# A minibinder against a PilZ domain-containing protein

The target is a bacterial PilZ domain-containing protein.

Target sequence: MSDSTNQNDDRRQNYRIIYPETYHPSLMIRNIQYDILDLSETGVRFKLKENVKLPGDLFHAEVKLHNDSTVEILGRIIRITGQHAAMFMVVKKIPYQVILAEQAYLRNMD

Starting binder sequence: HLTYAEVRRRMIARFGPDAEDAVEVVDIMGDLQRYAERGGKVTREQYEETIRAFAGDMDPEVLRELERLVRQVN

Structure prediction before any mutation:
């Protein structure tokens, strides 16, 4: 058998933060605030609000993390499942060091 | 030279439902192009990163054709 070997570099699964019920950072889209359920350098999943429409193309948003630190992001909605949506970030994403700092914050919570 | 709209149509025509992830990539790439046309800064690496983000979810034949057609855009 001479099949070529594909190396599976699973870098997309590095450092995904799954937030507990006791703390959710905020995603701000067009002045509406959403609870973030999980976060990575390129992805954010958040809880939908009833009767609120999401943009259908690339849009700017802000992620507000612990200590009121904020990160401007740019992305689009790639999936809506039940009461959750997933946004994929391009160009303006969450810096790796910010993900590490958020992880450290969560580790220090009771 | 192709447009992202034509890539989209060709991927759907050839692969039908199996093109779903490729169509998402093309829609993102089209959005990136419009962002750049409005004065945004987009690098070639950022276009390639979009394809890589979805590559693991695509049939290899779909991915190969997507990459071939995308190279003909611009």
């Amino acid at each position: 058998m001479s099949d070529s070997t594909n190396q599976n570099d699973d870098r997309r699964q590095n450092y995904r933060i799954i937030y507990p019920e006791t703390y959710h950072p905020s995603l701000m889209i067009r002045n509406i605030q959403y609870d973030i359920l999980d976060l990575s350098e390129t992805g954010v999943r958040f809880k939908l609000k009833e009767n609120v429409k999401l943009p259908g193309d690339l849009f700017h948003a802000e992620v507000k993390l612990h200590n009121d630190s904020t990160v401007e992001i740019l992305g689009r909605i790639i999936r809506i499942t039940g009461q959750h949506a997933a946004m994929f970030m391009v160009v303006k994403k969450i810096p790796y060091q910010v993900i590490l700092a958020e992880q450290a914050y969560l580790r220090n919570m009771d | 030279h192709l447009t992202y709209a034509e890539v989209r149509r060709r991927m759907i025509a050839r692969f039908g439902p199996d093109a779903e992830d490729a169509v998402e990539v093309v829609d993102i790439m089209g959005d990136l192009q419009r962002y750049a046309e409005r004065g945004g800064k987009v690098t070639r690496e950022q276009y390639e990163e979009t394809i890589r983000a979805f590559a693991g979810d695509m049939d290899p034949e779909v991915l190969r054709e997507l990459e071939r057609l995308v190279r003909q855009v611009n």

All structures and binding outcomes described here come from computational prediction, and none has been measured.

## The third helix and its neighbours

The first trial is Gly56Ile, and with it the complex is predicted to be about as stable as the starting design, which remains the incumbent. Gly56, in the binder's third helix, has no steady contact with the target, and isoleucine only grazes the target's Arg11. Elsewhere, binder Glu24 loses its salt bridge to target Arg76. The added bulk seems to find little to rest against.

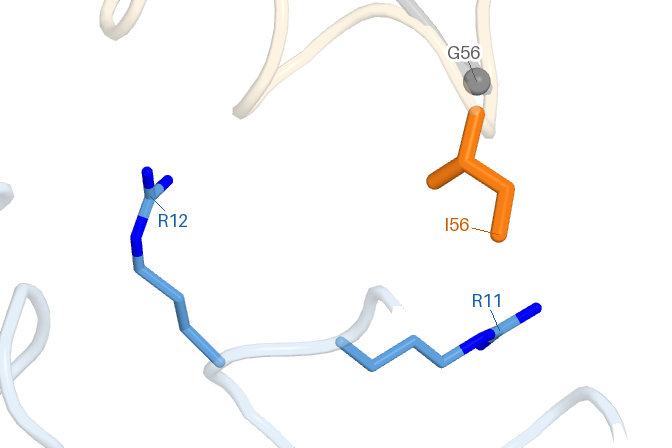
Gly56Ile beside target Arg11 and Arg12, with the old side chain gray, the new one orange and target residues blue, as in all close-ups. Throughout, dashed lines are the polar contacts of just the one model drawn; the text follows the consensus of the predictions, so the two can differ.

Once Thr50Val is introduced, the binder is predicted to bind more tightly, and this variant becomes the incumbent. Thr50, also in the third helix, brushes the target's Phe88 and Val90, whereas valine brushes only Val90. The contacts therefore do not explain the gain. Valine has nearly the shape of threonine, with a methyl group in place of the hydroxyl, which plausibly suits these nonpolar neighbours.

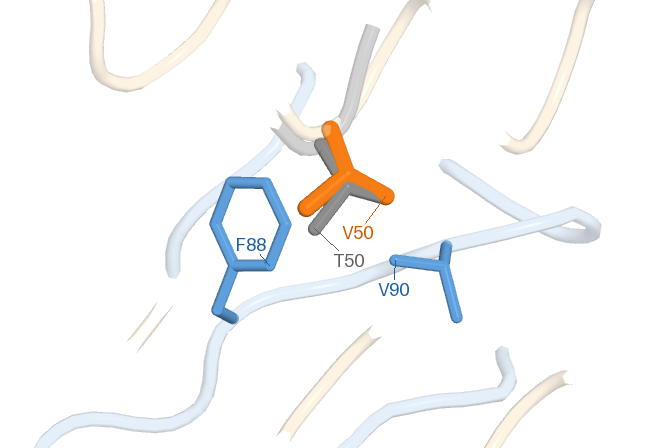
Thr50Val with target Phe88 and Val90.

A variant combining Gln46Arg and Glu49Asp is compared with the incumbent, and its predicted binding is worse. In the third helix, Gln46 rests against target Val91, and Glu49 forms a salt bridge with target Lys93. Aspartate keeps that bridge, but arginine gives up the Val91 contact and brings a positive charge near Lys93. Repulsion is a likely cause, although the two edits are not tested apart.

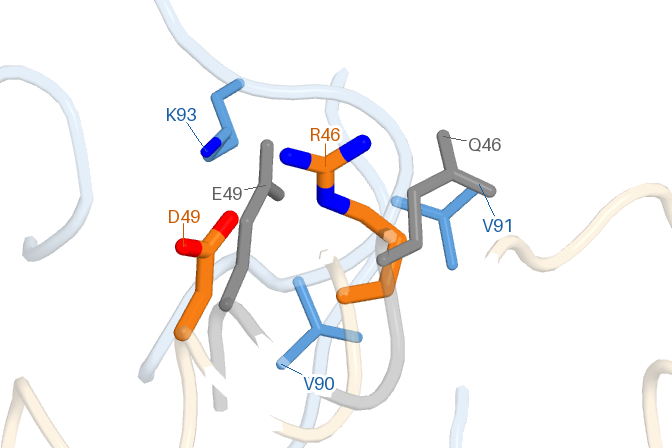
Gln46Arg and Glu49Asp with target Val90, Val91 and Lys93.

Together, Tyr35His and Val50Tyr are a large predicted loss for binding. Tyr35, in the binder's second helix, lies against the target's Leu58 and Leu74, while Val50 lightly touches Val90. The variant cannot be placed reliably on the target, so its contacts are unknown. Histidine may cover the leucines poorly, or tyrosine may be too bulky at position 50.

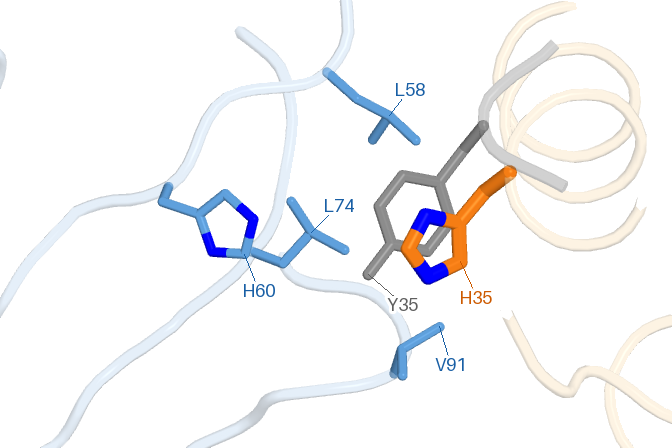
Tyr35His with target Leu58, His60, Leu74 and Val91.

Carrying Ala53Gly, the modelled complex appears less stable than the incumbent. The methyl group of Ala53, in the third helix, sits against the ring of target Phe88, which glycine scarcely reaches. The edit removes a small nonpolar contact and may also loosen the helix.

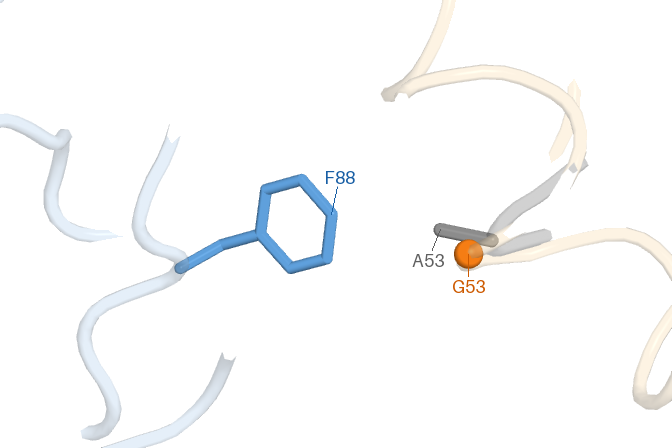
Ala53Gly with target Phe88.

## Around the target's Asp57, Arg76 and Phe88

With Asp31Ser, the binder becomes a much tighter binder in the prediction and takes over as the incumbent. Asp31, in the second helix, lies against target Leu58 and Arg76 and forms a salt bridge with the arginine, but its negative charge is also close to target Asp57. Serine keeps the Leu58 contact and hydrogen-bonds to both Asp57 and Arg76. In addition, binder Ile28 now meets target Ile78, and binder Arg34 forms a salt bridge with Asp57, despite coming close to the positive Arg76. A small hydroxyl, able to both donate and accept hydrogen bonds, plausibly fits between opposite charges better than a carboxylate does in this design.

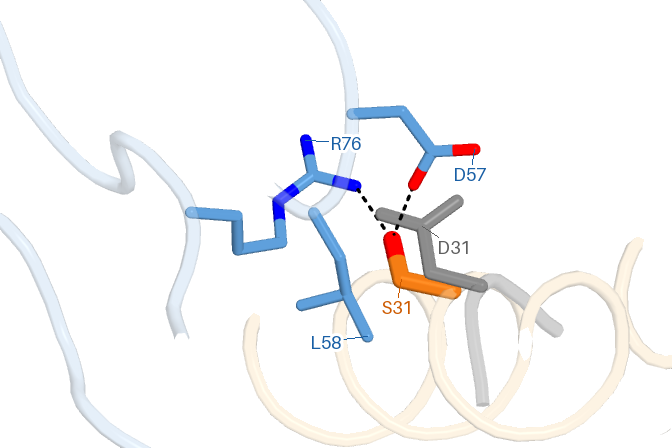
Asp31Ser with target Asp57, Leu58 and Arg76.

Ala53Gly is next tried on this new incumbent, and its binding is predicted to be worse. Alanine still rests on target Phe88, whereas glycine has no steady contact with the target at all. The missing methyl group again seems to matter.

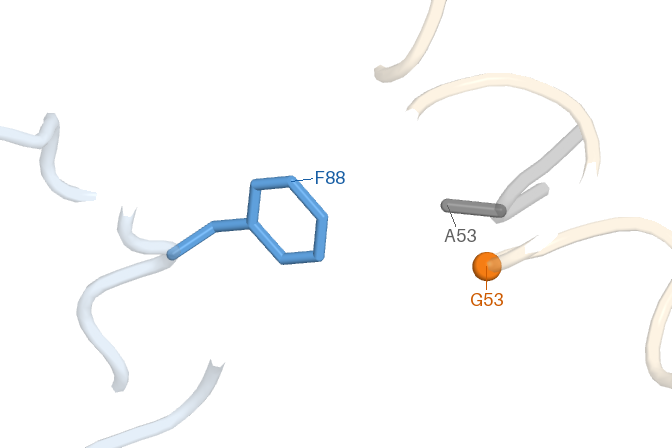
Ala53Gly with target Phe88.

The pair Ser31Thr and Ala53Ile is a heavy loss for predicted binding. No trustworthy arrangement of the complex emerges, leaving the fate of Ser31's hydrogen bonds and Ala53's contact with target Phe88 unknown. Both edits put a larger, beta-branched side chain into a helix at the interface. Either could crowd the target or strain the helix.

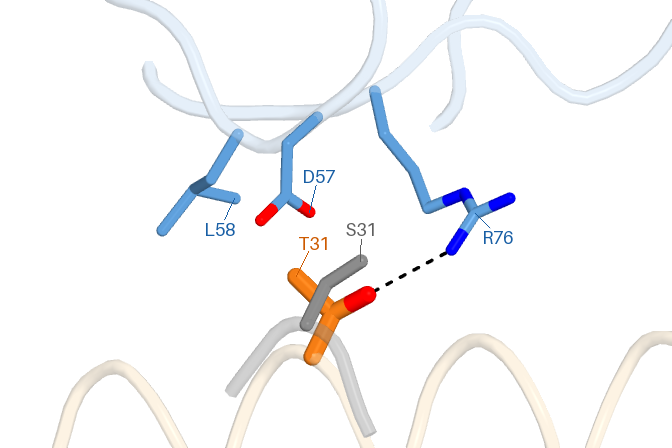
Ser31Thr with target Asp57, Leu58 and Arg76.

With Glu24Asn and Ser31Asp, the computed complex appears about as stable as the incumbent, which stays. Glu24, in the second helix, lies against target Ile78 and by now forms a salt bridge with target Arg79. Asparagine loses the bridge but keeps the Ile78 contact and hydrogen-bonds to that residue's backbone. Asp31 trades serine's hydrogen bonds for its former salt bridge with Arg76.

Other contacts shift too. Binder Asp27, Ile28 and Arg34 lose their links to target Arg76, Ile78 and Asp57, respectively, while binder Tyr35 gains Val91 and Phe54 gains Ile78. Given the earlier result at position 31, Asn24 may be offsetting the return of aspartate, but this trial cannot separate them.

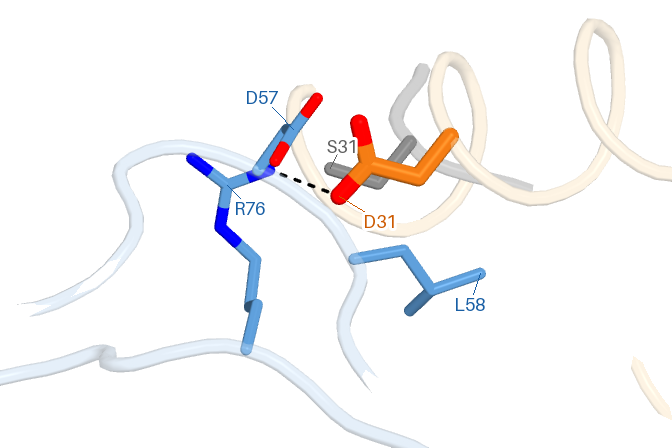
Ser31Asp with target Asp57, Leu58 and Arg76.

## The strand from Arg76 to Arg79

Once Glu24Lys and Phe54Leu are introduced, the binder is predicted to be neither tighter nor weaker, and the incumbent stands. Lysine gives up the Ile78 contact and replaces the salt bridge to target Arg79 with a like-charge approach. Leucine, in the third helix, rests on target Phe88 as Phe54 did. Unless the effects cancel, the bridge contributes little and position 54 can do without an aromatic ring.

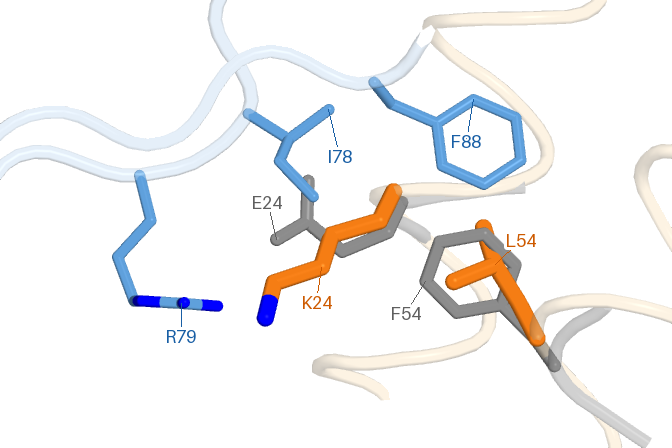
Glu24Lys and Phe54Leu with target Ile78, Arg79 and Phe88.

The Ile28Glu variant is set against the incumbent, and its predicted binding is far worse. Ile28 projects from the second helix onto the target's Arg76, Ile78 and Phe88. With glutamate there, the binder finds no dependable position on the target. Burying a carboxylate against this largely hydrophobic patch probably costs more than the nearby arginine can repay.

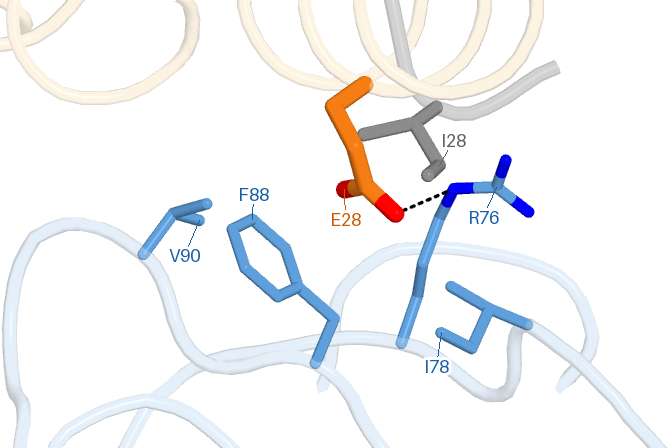
Ile28Glu with target Arg76, Ile78, Phe88 and Val90.

Asp27Tyr is a predicted loss for binding. Asp27, in the second helix, makes a hydrogen bond through its backbone to target Arg76, whereas Tyr27 only skims that residue. Since tyrosine has the same backbone atoms, the effect is probably indirect: the larger, uncharged side chain may shift the local geometry or weaken the attraction to the arginine.

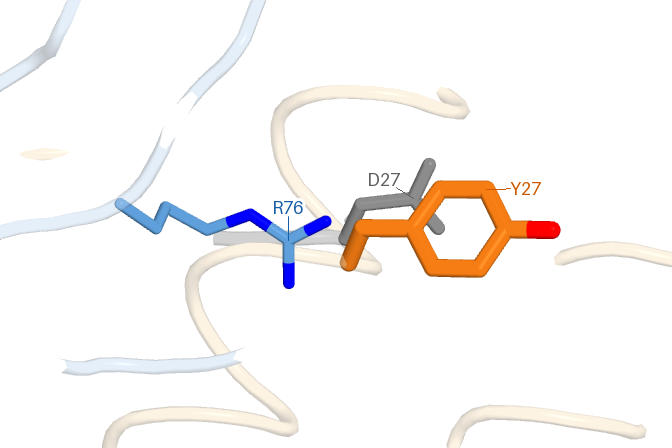
Asp27Tyr with target Arg76.

Carrying Glu24Tyr and Ile28Gly, the complex is predicted to be far less stable than the incumbent. Its arrangement is too uncertain to show new contacts. Glycine removes the side chain that spans target Arg76, Ile78 and Phe88, making it the likelier cause in light of Ile28Glu. A penalty from tyrosine beside Ile78 and Arg79 cannot be excluded.

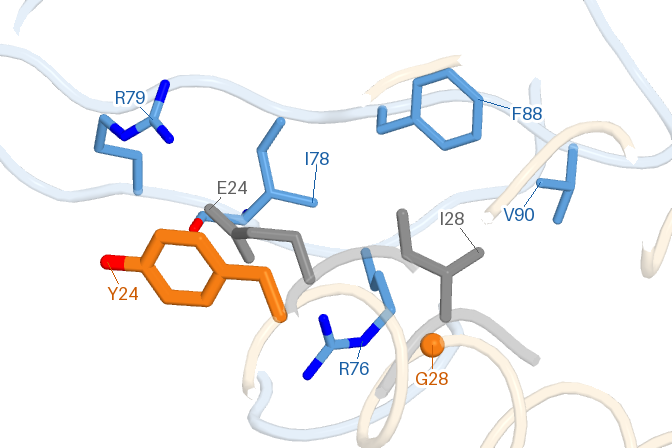
Glu24Tyr and Ile28Gly with target Arg76, Ile78, Arg79, Phe88 and Val90.

## Around the target's Val90 and Val91

After Lys41Val, the binder is expected to hold the target about as tightly as before, and the edit is not kept. Position 41 lies in a binder loop, where lysine and valine alike only graze target Val91. It seems too peripheral for this change to matter.

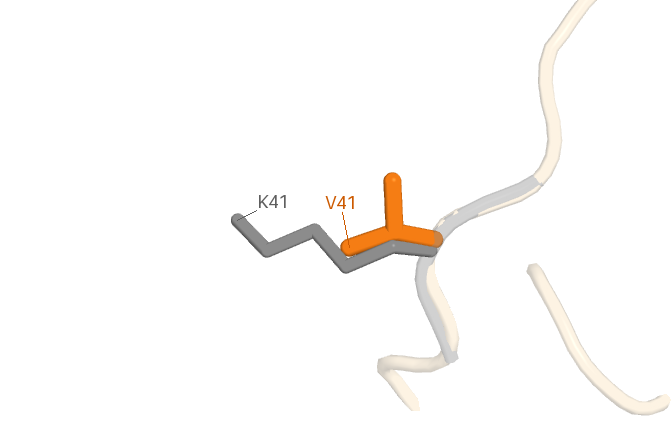
Lys41Val, with no target residue near enough to be drawn.

Compared with the incumbent, the Leu32Trp variant has much worse predicted binding. Leu32, in the second helix, nestles against target Val90. With tryptophan, no reliable placement is found. The large, rigid indole probably cannot fit the space that leucine fills.

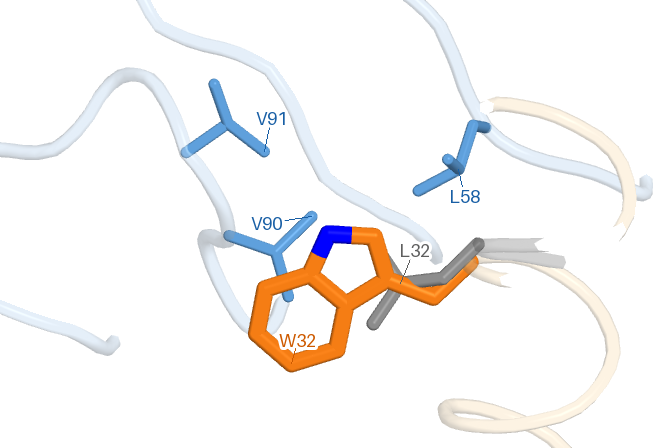
Leu32Trp with target Leu58, Val90 and Val91.

Glu24Asn with Gln46Asn is a predicted gain for binding, and both edits pass into the new incumbent. Asn24 loses the salt bridge to target Arg79 and only brushes Ile78, while Asn46 has a fainter contact with Val91 than glutamine had. Binder Phe54, however, gains a contact with Ile78. The shorter side chains may let the hydrophobic surfaces settle together, but the contacts explain the gain only partly, and neither edit can be credited alone.

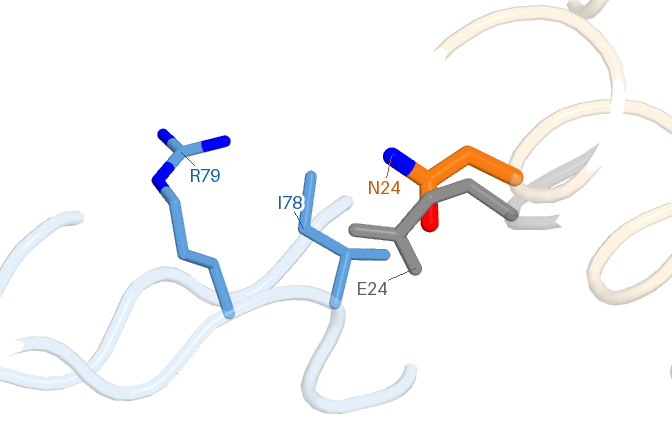
Glu24Asn with target Ile78 and Arg79.

## The Phe88 patch

Carrying Ala53Gly, the modelled complex now appears about as stable as the incumbent, which keeps its alanine. Glycine again all but loses contact with target Phe88, while binder Asn24 settles against Ile78. That contact may compensate, so the value of the methyl group seems to depend on its surroundings.

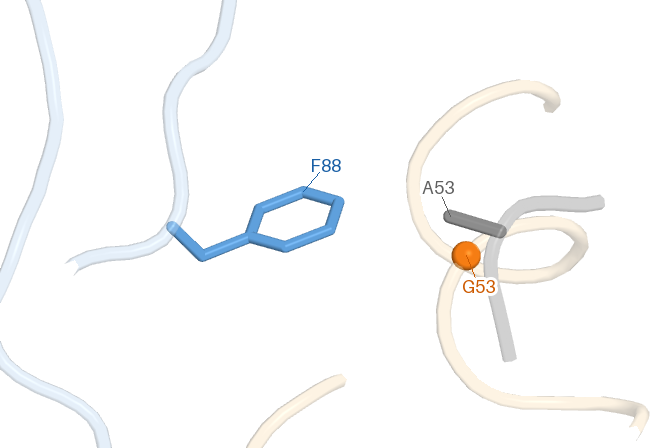
Ala53Gly with target Phe88.

Once Val50Arg is introduced, the binder is predicted to be far weaker. In the incumbent, Val50 lies against target Phe88. Arginine keeps that contact, adds one with Val90 and hydrogen-bonds to its backbone, but carries a positive charge close to target Lys93. Binder Ile28 and Tyr35 gain contacts with Val90 and Val91, respectively, while Ile28 leaves Ile78 and Asp27 loses its hydrogen bond to Arg76. Repulsion and a shifted second helix plausibly outweigh the new contacts.

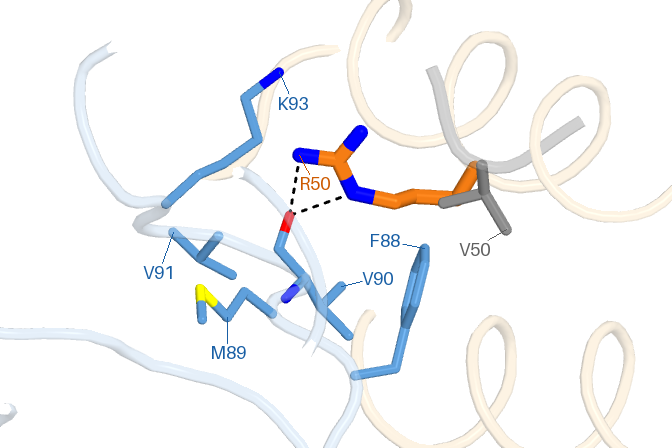
Val50Arg with target Phe88, Met89, Val90, Val91 and Lys93.

## What the target asks of a binder

The best design carries Glu24Asn, Asp31Ser, Gln46Asn and Thr50Val. It is predicted to bind far better than the starting design, and its interface is modelled with confidence.

Final binder sequence: HLTYAEVRRRMIARFGPDAEDAVNVVDIMGSLQRYAERGGKVTRENYEEVIRAFAGDMDPEVLRELERLVRQVN

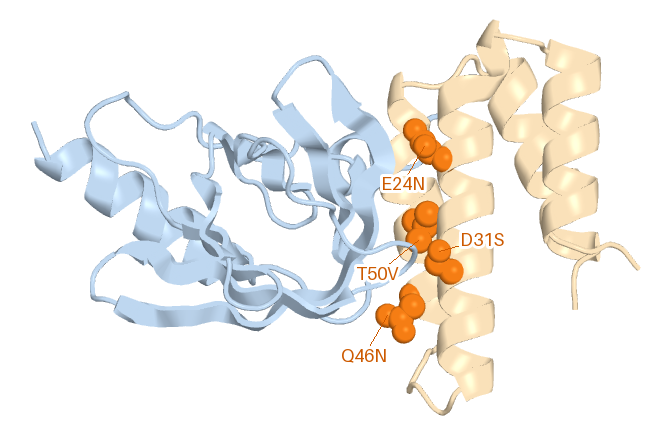
The whole final complex, with the target pale blue, the binder pale orange and the side chains that differ from the start as orange spheres.

The predictions favor a closely fitted hydrophobic face on the binder's second and third helices. Ile28 covers target Arg76, Ile78 and Phe88, Leu32 meets Val90, and Tyr35 lies over Leu58 and Leu74. Around target Phe88, they favor small nonpolar side chains at binder positions 50 and 53, and a larger one at 54, where leucine seems tolerated.

Among the polar contacts, the predictions favor serine at binder position 31, between target Asp57 and Arg76, and aspartate at 27. Binder Arg34 and Glu49 pair with target Asp57 and Lys93, although neither bridge is tested by removal. Asparagines at 24 and 46 are favored as a pair, while the edits at 41 and 56 make little difference.

The predictions argue against burying a charge at position 28 or removing its side chain, against a bulky ring at 27 or 32, and against bringing positive charge toward the target's Lys93.